Fitting a helical minibinder to ribosomal protein L7

A hydrophobic patch bordered by charged side chains poses a double problem: a binder must cover the nonpolar surface while accommodating groups that are at home in water. The site considered here, on the 50S ribosomal protein L7 of Lactobacillus, is of this kind. It is largely helical, with phenylalanine, leucine and alanine lying among lysines, an arginine and a few acidic residues.

Target sequence: MHNRKKIINFLGLIQRAGKIVSGTDLVVSSIKTGKVKLVIIASDLSKATRQEIEALAQKKGLPIIDEFSELEISQAIGKTRKVLAVSDLGFSKAIQKKLNEGV

Starting binder, 90 residues: SEEEVREFKRYLLRRLRRLLRRVRRERRRRAEEEGDEEIDEALEEIERGAIIMLRMIRQLEDEEEAMEVLEDLEEVLEVSEETFRELVRQ

Predicted structure:
Amino acid sequence: MHNRKKIINFLGLIQRAGKIVSGTDLVVSSIKTGKVKLVIIASDLSKATRQEIEALAQKKGLPIIDEFSELEISQAIGKTRKVLAVSDLGFSKAIQKKLNEGV
Amino acid sequence: SEEEVREFKRYLLRRLRRLLRRVRRERRRRAEEEGDEEIDEALEEIERGAIIMLRMIRQLEDEEEAMEVLEDLEEVLEVSEETFRELVRQ
């Protein structure tokens, strides 16, 4: 069972820490420069954009979180976004740990 | 209670300062030798993250609402401490 609300709230904490990169173009460029630790894409992102970002993240060996809608992501960070990245090692590992906590 | 928040903040600040001292000592030791760029970069990232967390905790009001934020920051700190221990084993 996912703690969906806790993950969304935790994204808000990462945003307050100043460690969210948001927006497709900025996330893509940040992946290429090696500053990204984790990628978050909306579950309702277009197929073409999703495939482009997945390919780039896989090439760089980056984890992807893709189970939250654009609405949920936007609520978490307080602005309308379909693509985010986490730029901090500790926050990235913590969010992944939260996702891997099972039932 | 506000007292519980103040006590938890002091506890986390002590742990964060200890982590910072250990990370800075390790970075100094590695600067005296030829090191692995990936390990050096990861240590720098832990240091930056710890400094950010210190700032966030210092800025929190001593109100009960802060407890959830502090608990989340404790989890990030725990992961950072584990990552640091893993890096020094290499």

The binder meets the site with its second and third helices. All structures and effects described here come from computational prediction, not from measurement. Each variant is compared with the parent sequence, meaning the best design so far. Mutations are always in the binder, and target residues are identified as such.

The first variant has tyrosine in place of Leu73, a third-helix residue that rests against target Leu13 and Phe91. Computed binding goes down sharply, and no reliable arrangement of the complex emerges. A rigid ring with a polar hydroxyl probably fits poorly into the nonpolar space that leucine occupies.

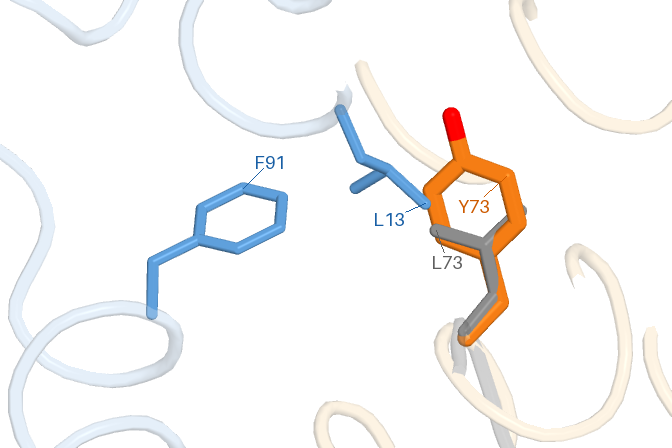
Tyrosine (orange) in place of Leu73 (gray), with target Leu13 and Phe91 in blue. Only one of the repeated predictions is pictured each time, with dashes for its possible hydrogen bonds; some don't hold up in repeat predictions, and the text doesn't count them.

Farther along that helix, isoleucine is tried in place of Val79, which lies against target Lys93. Predicted binding is about the same, so valine stays. Isoleucine also reaches target Ala94, but binder Glu75 and Thr83 lose their packing against target lysines, which may offset the gain.

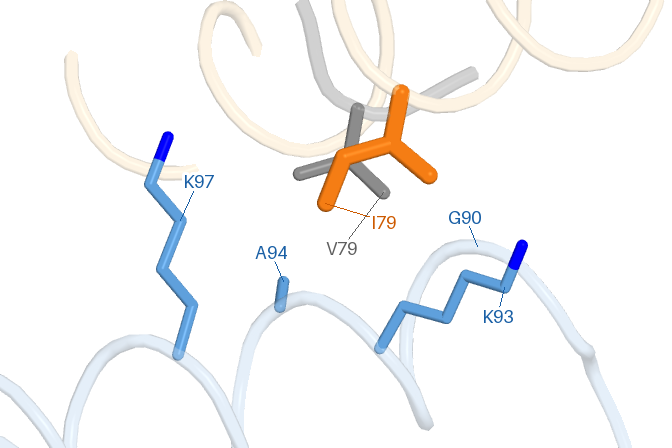
Isoleucine in place of Val79, near target Lys93 and Ala94.

The next variant combines valine in place of Glu45, lysine in place of Val69 and glutamine in place of Glu75. The glutamates form salt bridges with target Lys37 and Lys98, respectively, while Val69 grazes target Leu13 and Arg16. The predicted effect is strongly negative, with no dependable binding geometry. Removing acids and adding a base plausibly works against this lysine-rich surface, although the individual effects cannot be separated.

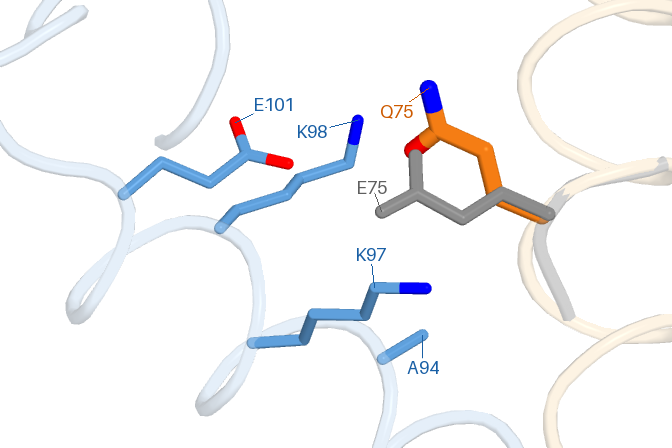
Glutamine in place of Glu75, overlaid on the parent complex near target Lys97, Lys98 and Glu101.

Methionine in place of Leu73 again alters the side chain that meets target Leu13 and Phe91. This variant is predicted to bind much worse. Methionine keeps the contact with target Leu13 but loses that with target Phe91. Hydrophobicity alone therefore seems insufficient here, and leucine's branched shape probably matters.

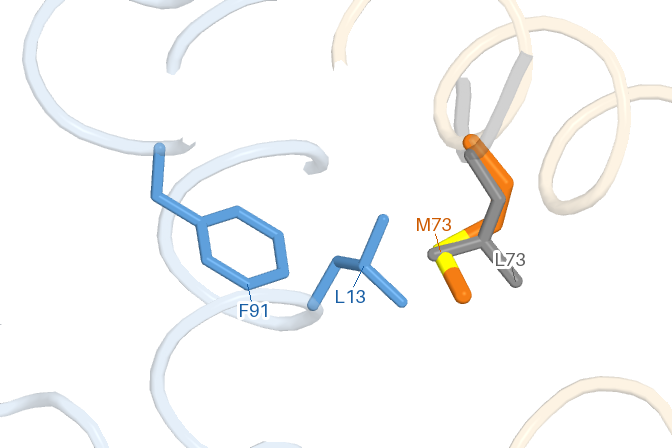
Methionine in place of Leu73, beside target Leu13 and Phe91.

One helical turn away, methionine is put in place of Val76, which nestles among target Phe10, Gly90, Phe91 and Ala94. The mutation is predicted to impair binding severely, and the binder's placement becomes uncertain. The target's small glycine and alanine allow a close approach between helices, which likely leaves little room for a longer side chain.

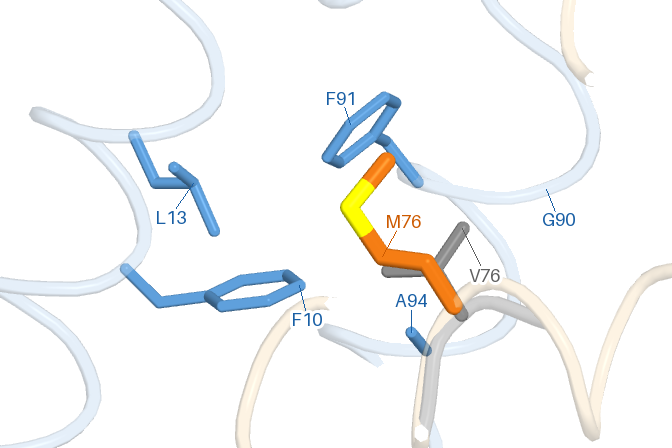
Methionine in place of Val76, overlaid on the parent complex among target Phe10, Gly90, Phe91 and Ala94.

On the second helix, threonine is introduced in place of Gly49, which only brushes target Asp88. Computed binding goes up, and this variant becomes the parent sequence. Thr49 hydrogen-bonds to target Asp88 and packs against both that residue and target Phe91; elsewhere, binder Thr83 exchanges packing for a hydrogen bond with target Lys93. Threonine appears suited to this boundary because it offers a hydroxyl to the carboxylate and a methyl group to the nonpolar surface.

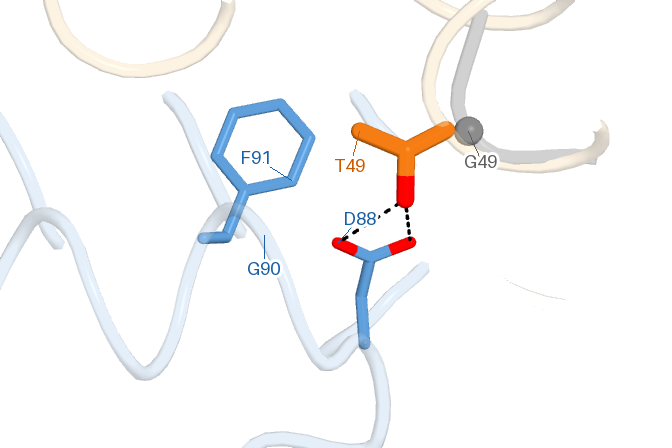
Threonine in place of Gly49, with target Asp88, Gly90 and Phe91.

Aspartate in place of Glu45 shortens the second-helix acid that pairs with target Lys37. Computed binding is essentially unchanged, and the mutation is not adopted. The salt bridge survives and packing against target Leu89 appears, suggesting that either length of acid can serve.

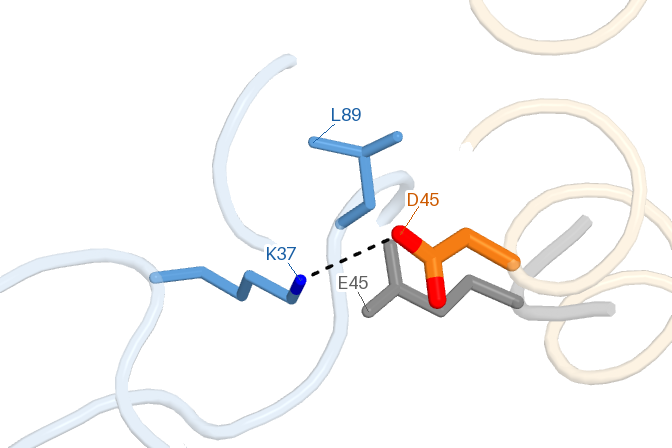
Aspartate in place of Glu45, near target Lys37 and Leu89.

Another variant carries glutamate in place of Met56, arginine in place of Asp72 and lysine in place of Glu75. Met56 covers target Leu13 and Ala17, Asp72 touches target Phe10, and both acids pair with target Lys98. The result is expected to be a far weaker binder, and it has no well-defined position on the target. Burial of a carboxylate and repulsion from the target lysine are both plausible causes.

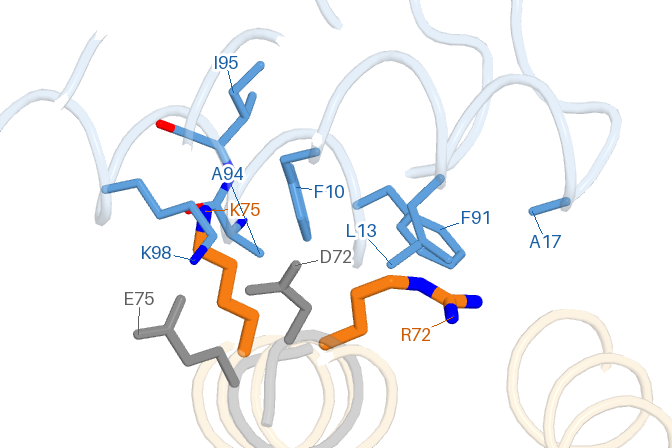
Arginine in place of Asp72 and lysine in place of Glu75, overlaid on the parent complex near target Phe10 and Lys98.

Next come arginine in place of Ile52, isoleucine in place of Leu73 and asparagine in place of Glu78. In the parent sequence, Ile52 lies against target Ala17 and Lys19, Leu73 meets target Leu13 and Phe91, and Glu78 pairs with target Lys97. Computed binding goes down steeply. The modelled complex is too uncertain to interpret, though disturbed hydrophobic packing on either helix could contribute.

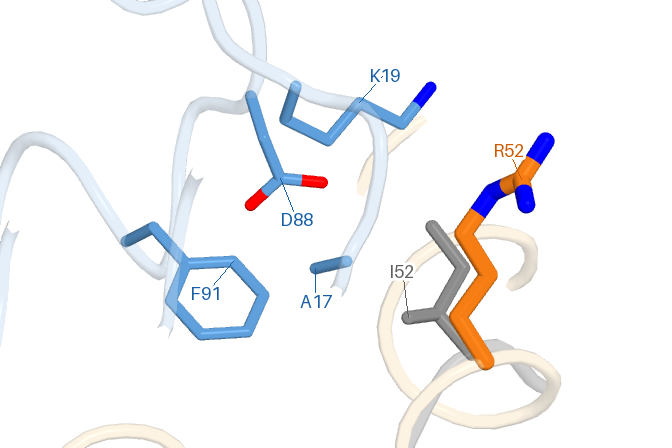
Arginine in place of Ile52, overlaid on the parent complex near target Ala17 and Lys19.

Arginine in place of Ile52 is then tested alone, at the second helix's contact with target Ala17 and Lys19. It too is predicted to bind much worse. Arginine still touches target Ala17 and even hydrogen-bonds to its backbone, but the packing against target Lys19 is lost. A new hydrogen bond apparently cannot repay the cost of replacing a compact hydrophobic group with a positive charge near a lysine.

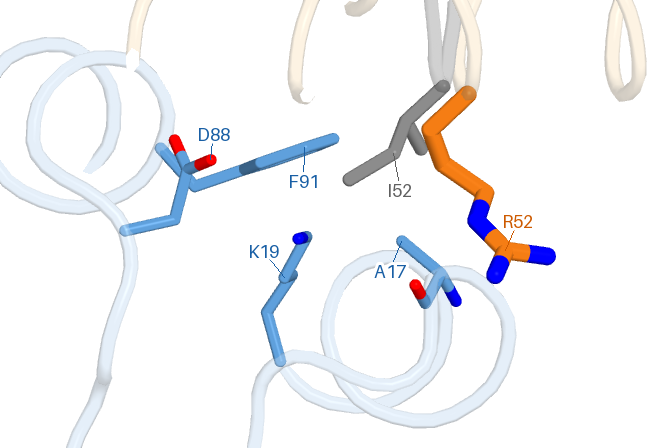
Arginine in place of Ile52, with target Ala17, Lys19, Asp88 and Phe91.

The following variant has alanine in place of Glu45, alanine in place of Val69 and asparagine in place of Asp72. The original acids pair with target Lys37 and Lys98, and the valine lightly touches target Leu13 and Arg16. The predicted effect is negative. Asn72 still rests on target Phe10, and binder Glu68 gains a hydrogen bond to target Asn9, but the mutated acids' salt bridges are gone. Their loss is a likely explanation, though no single mutation can be blamed.

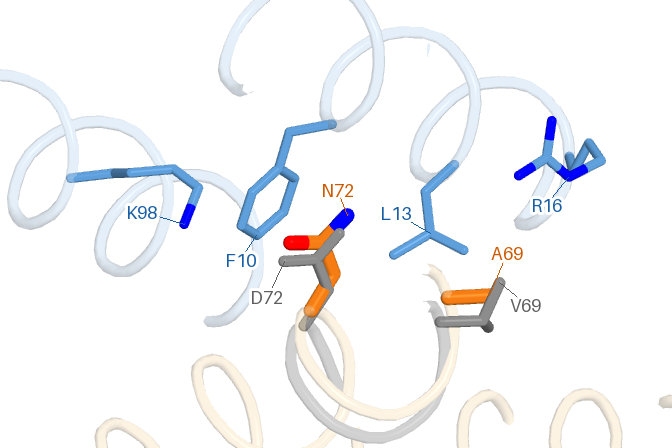
Asparagine in place of Asp72 and alanine in place of Val69, with target Phe10, Leu13, Arg16 and Lys98.

Arginine in place of Glu45 reverses the charge facing target Lys37. This is predicted to impair binding greatly. Arg45 finds no lasting partner, and binder Val76 and Thr83 lose interactions with target Ala94 and Lys93, respectively. Read alongside the tolerated aspartate, the result suggests that charge matters more than exact length at position 45.

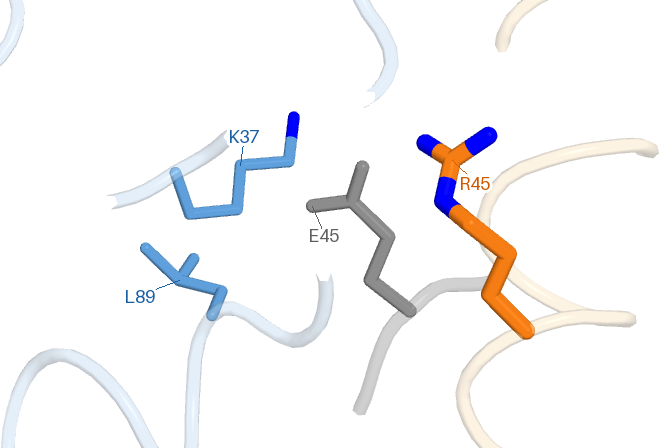
Arginine in place of Glu45, near target Lys37 and Leu89.

Serine in place of Thr49 removes a methyl group from the residue that contacts target Asp88 and Phe91. The variant is expected to be a weaker binder, so threonine stays. Serine preserves the hydrogen bond to target Asp88 but loses the packing, which implies that threonine's advantage comes at least partly from filling space.

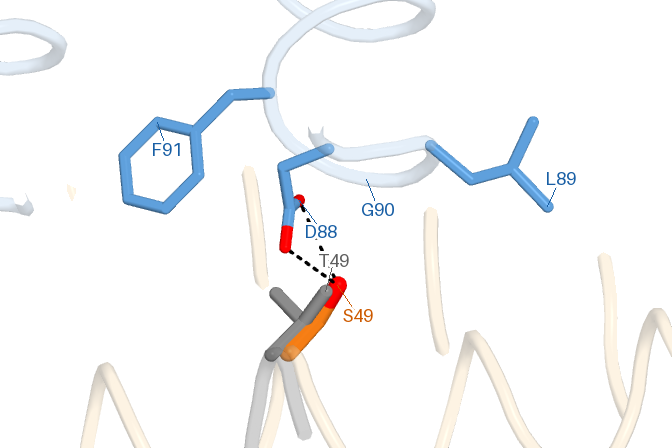
Serine in place of Thr49, beside target Asp88, Gly90 and Phe91.

On the third helix, aspartate in place of Val69 is combined with valine in place of Leu73 and glutamate in place of Thr83. Val69 skims target Leu13 and Arg16, Leu73 sits against target Leu13 and Phe91, and Thr83 hydrogen-bonds to target Lys93. Computed binding goes down. Asp69 and Glu83 form salt bridges with target Arg16 and Lys93, but Val73 scarcely reaches target Leu13 and loses target Phe91. Poorer central packing may outweigh the added charge pairs.

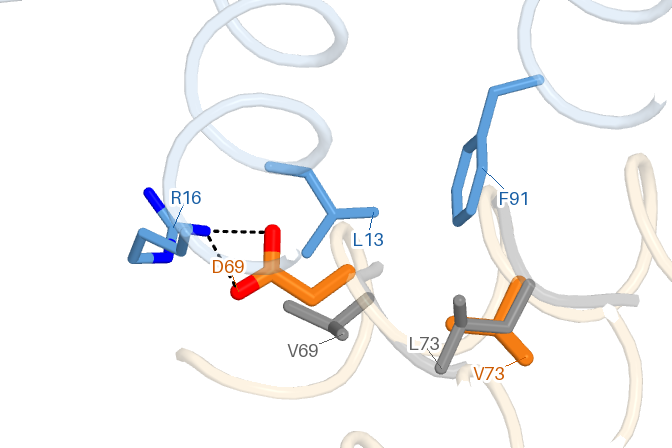
Aspartate in place of Val69 and valine in place of Leu73, with target Leu13, Arg16 and Phe91.

Glutamine in place of Glu78 neutralizes the partner of target Lys97. The predicted effect is negligible, and the parent sequence is retained. The salt bridge dwindles to a glancing contact, while binder Met56 gains packing against target Arg16. This charge pair may be worth little, as is common for salt bridges exposed to water.

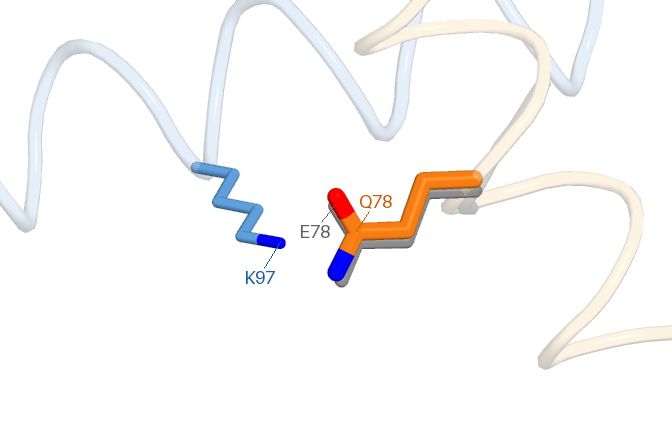
Glutamine in place of Glu78, beside target Lys97.

A further variant has aspartate in place of Glu45, isoleucine in place of Met53 and aspartate in place of Glu75. Glu45 pairs with target Lys37, Met53 grazes target Phe91, and Glu75 pairs with target Lys98 while lying near target Glu101. The combination is predicted to improve binding and becomes the parent sequence.

Both aspartates keep their salt bridges, Asp45 adds packing against target Leu89, and Asp75 is no longer close to the like charge of target Glu101. Ile53 makes no persistent target contact, yet binder Thr49 gains a hydrogen bond to the backbone of target Gly90, and binder Ile52 reaches target Phe91. Binder Glu78 loses its salt bridge and Thr83 its hydrogen bond. Less repulsion and a closer seating of the second helix may explain the gain. Aspartate at 45 was neutral alone, and the other mutations are not isolated, so the credit belongs to the set.

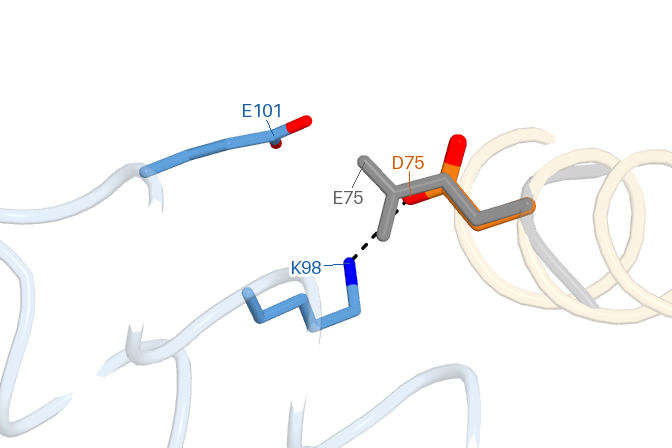
Aspartate in place of Glu75, with target Lys98 and Glu101.

This parent receives glutamate in place of Arg48, phenylalanine in place of Thr49 and tryptophan in place of Asp72. Arg48 brushes target Lys19 and Asp88; Thr49 engages target Asp88, Gly90 and Phe91; and Asp72 touches target Phe10 and Leu13 while pairing with target Lys98. The predicted effect is large and negative, leaving no trustworthy model of the complex. The aromatic rings probably crowd the interface while removing useful polar interactions.

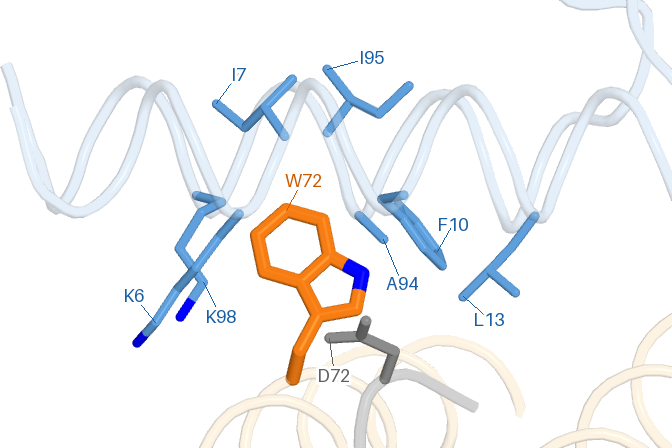
Tryptophan in place of Asp72, among target Lys6, Phe10, Leu13 and Lys98.

Arginine in place of Ile51, valine in place of Glu63 and methionine in place of the binder's terminal Gln90 alter residues that have no sustained contact with the target. Computed binding stays about level, and the mutations are not kept. The new side chains also remain out of contact, which probably explains their tolerance.

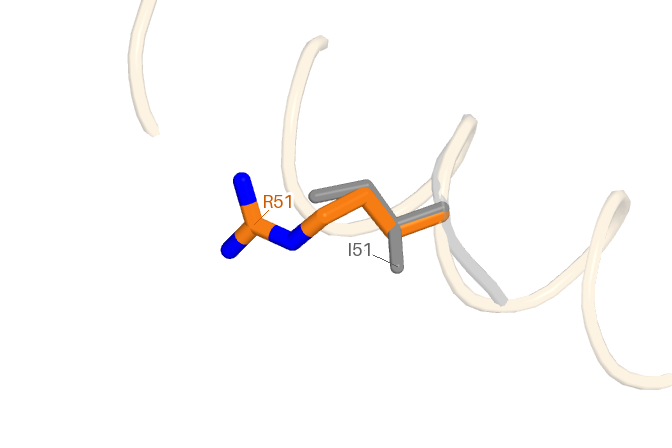
Arginine in place of Ile51, with no target residue near enough to show.

Another combination puts tyrosine in place of Asp45, lysine in place of Met56 and glutamine in place of Thr83. Asp45 contacts target Lys37 and Leu89, Met56 covers target Leu13 and Ala17, and Thr83 now only skims target Lys93. The variant is predicted to bind far worse and cannot be placed with confidence. Losing the acid at 45 and putting a charge on the hydrophobic contact at 56 are both possible reasons.

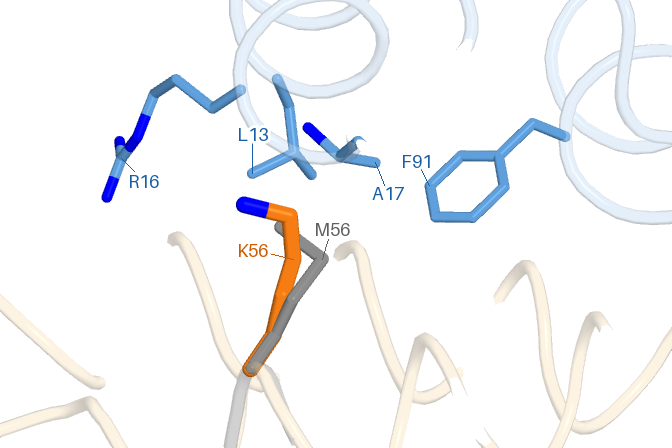
Lysine in place of Met56, overlaid on the parent complex near target Leu13, Arg16 and Ala17.

The best design overall carries aspartate in place of Glu45, threonine in place of Gly49, isoleucine in place of Met53 and aspartate in place of Glu75. It is predicted to bind better than the starting design, and its interface is modelled with confidence.

Final sequence: SEEEVREFKRYLLRRLRRLLRRVRRERRRRAEEEGDEEIDEALEDIERTAIIILRMIRQLEDEEEAMEVLEDLEDVLEVSEETFRELVRQ

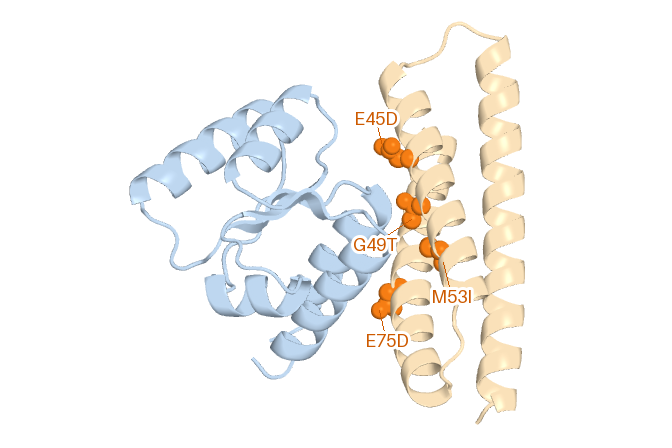
The final complex, with the target in pale blue, the binder in pale orange and side chains that differ from the start as orange spheres.

Against this target, the predictions favor a closely fitted hydrophobic center: binder Ile52, Met56, Leu73 and Val76 over target Phe10, Leu13, Ala17 and Phe91. Shape appears important, since even methionine is strongly disfavored at 73 and 76, whereas position 79 accepts valine or isoleucine. The case for Met56 rests on its contacts and on combined mutations. At position 49, threonine is preferred to glycine or serine, probably because it both packs and hydrogen-bonds beside target Asp88.

Around this center, the predictions favor an acid at 45 facing target Lys37 and, on the evidence of combined mutations, acids at 72 and 75 facing target Lys98. Binder Glu65 and Glu82 also pair with target Arg16 and Lys97 in the final model, though neither is tested, and the charge at 78 appears dispensable. The changes to avoid are positive charges facing the target's lysines, charged or bulky groups in the close-packed center, and extra salt bridges obtained at the expense of hydrophobic fit.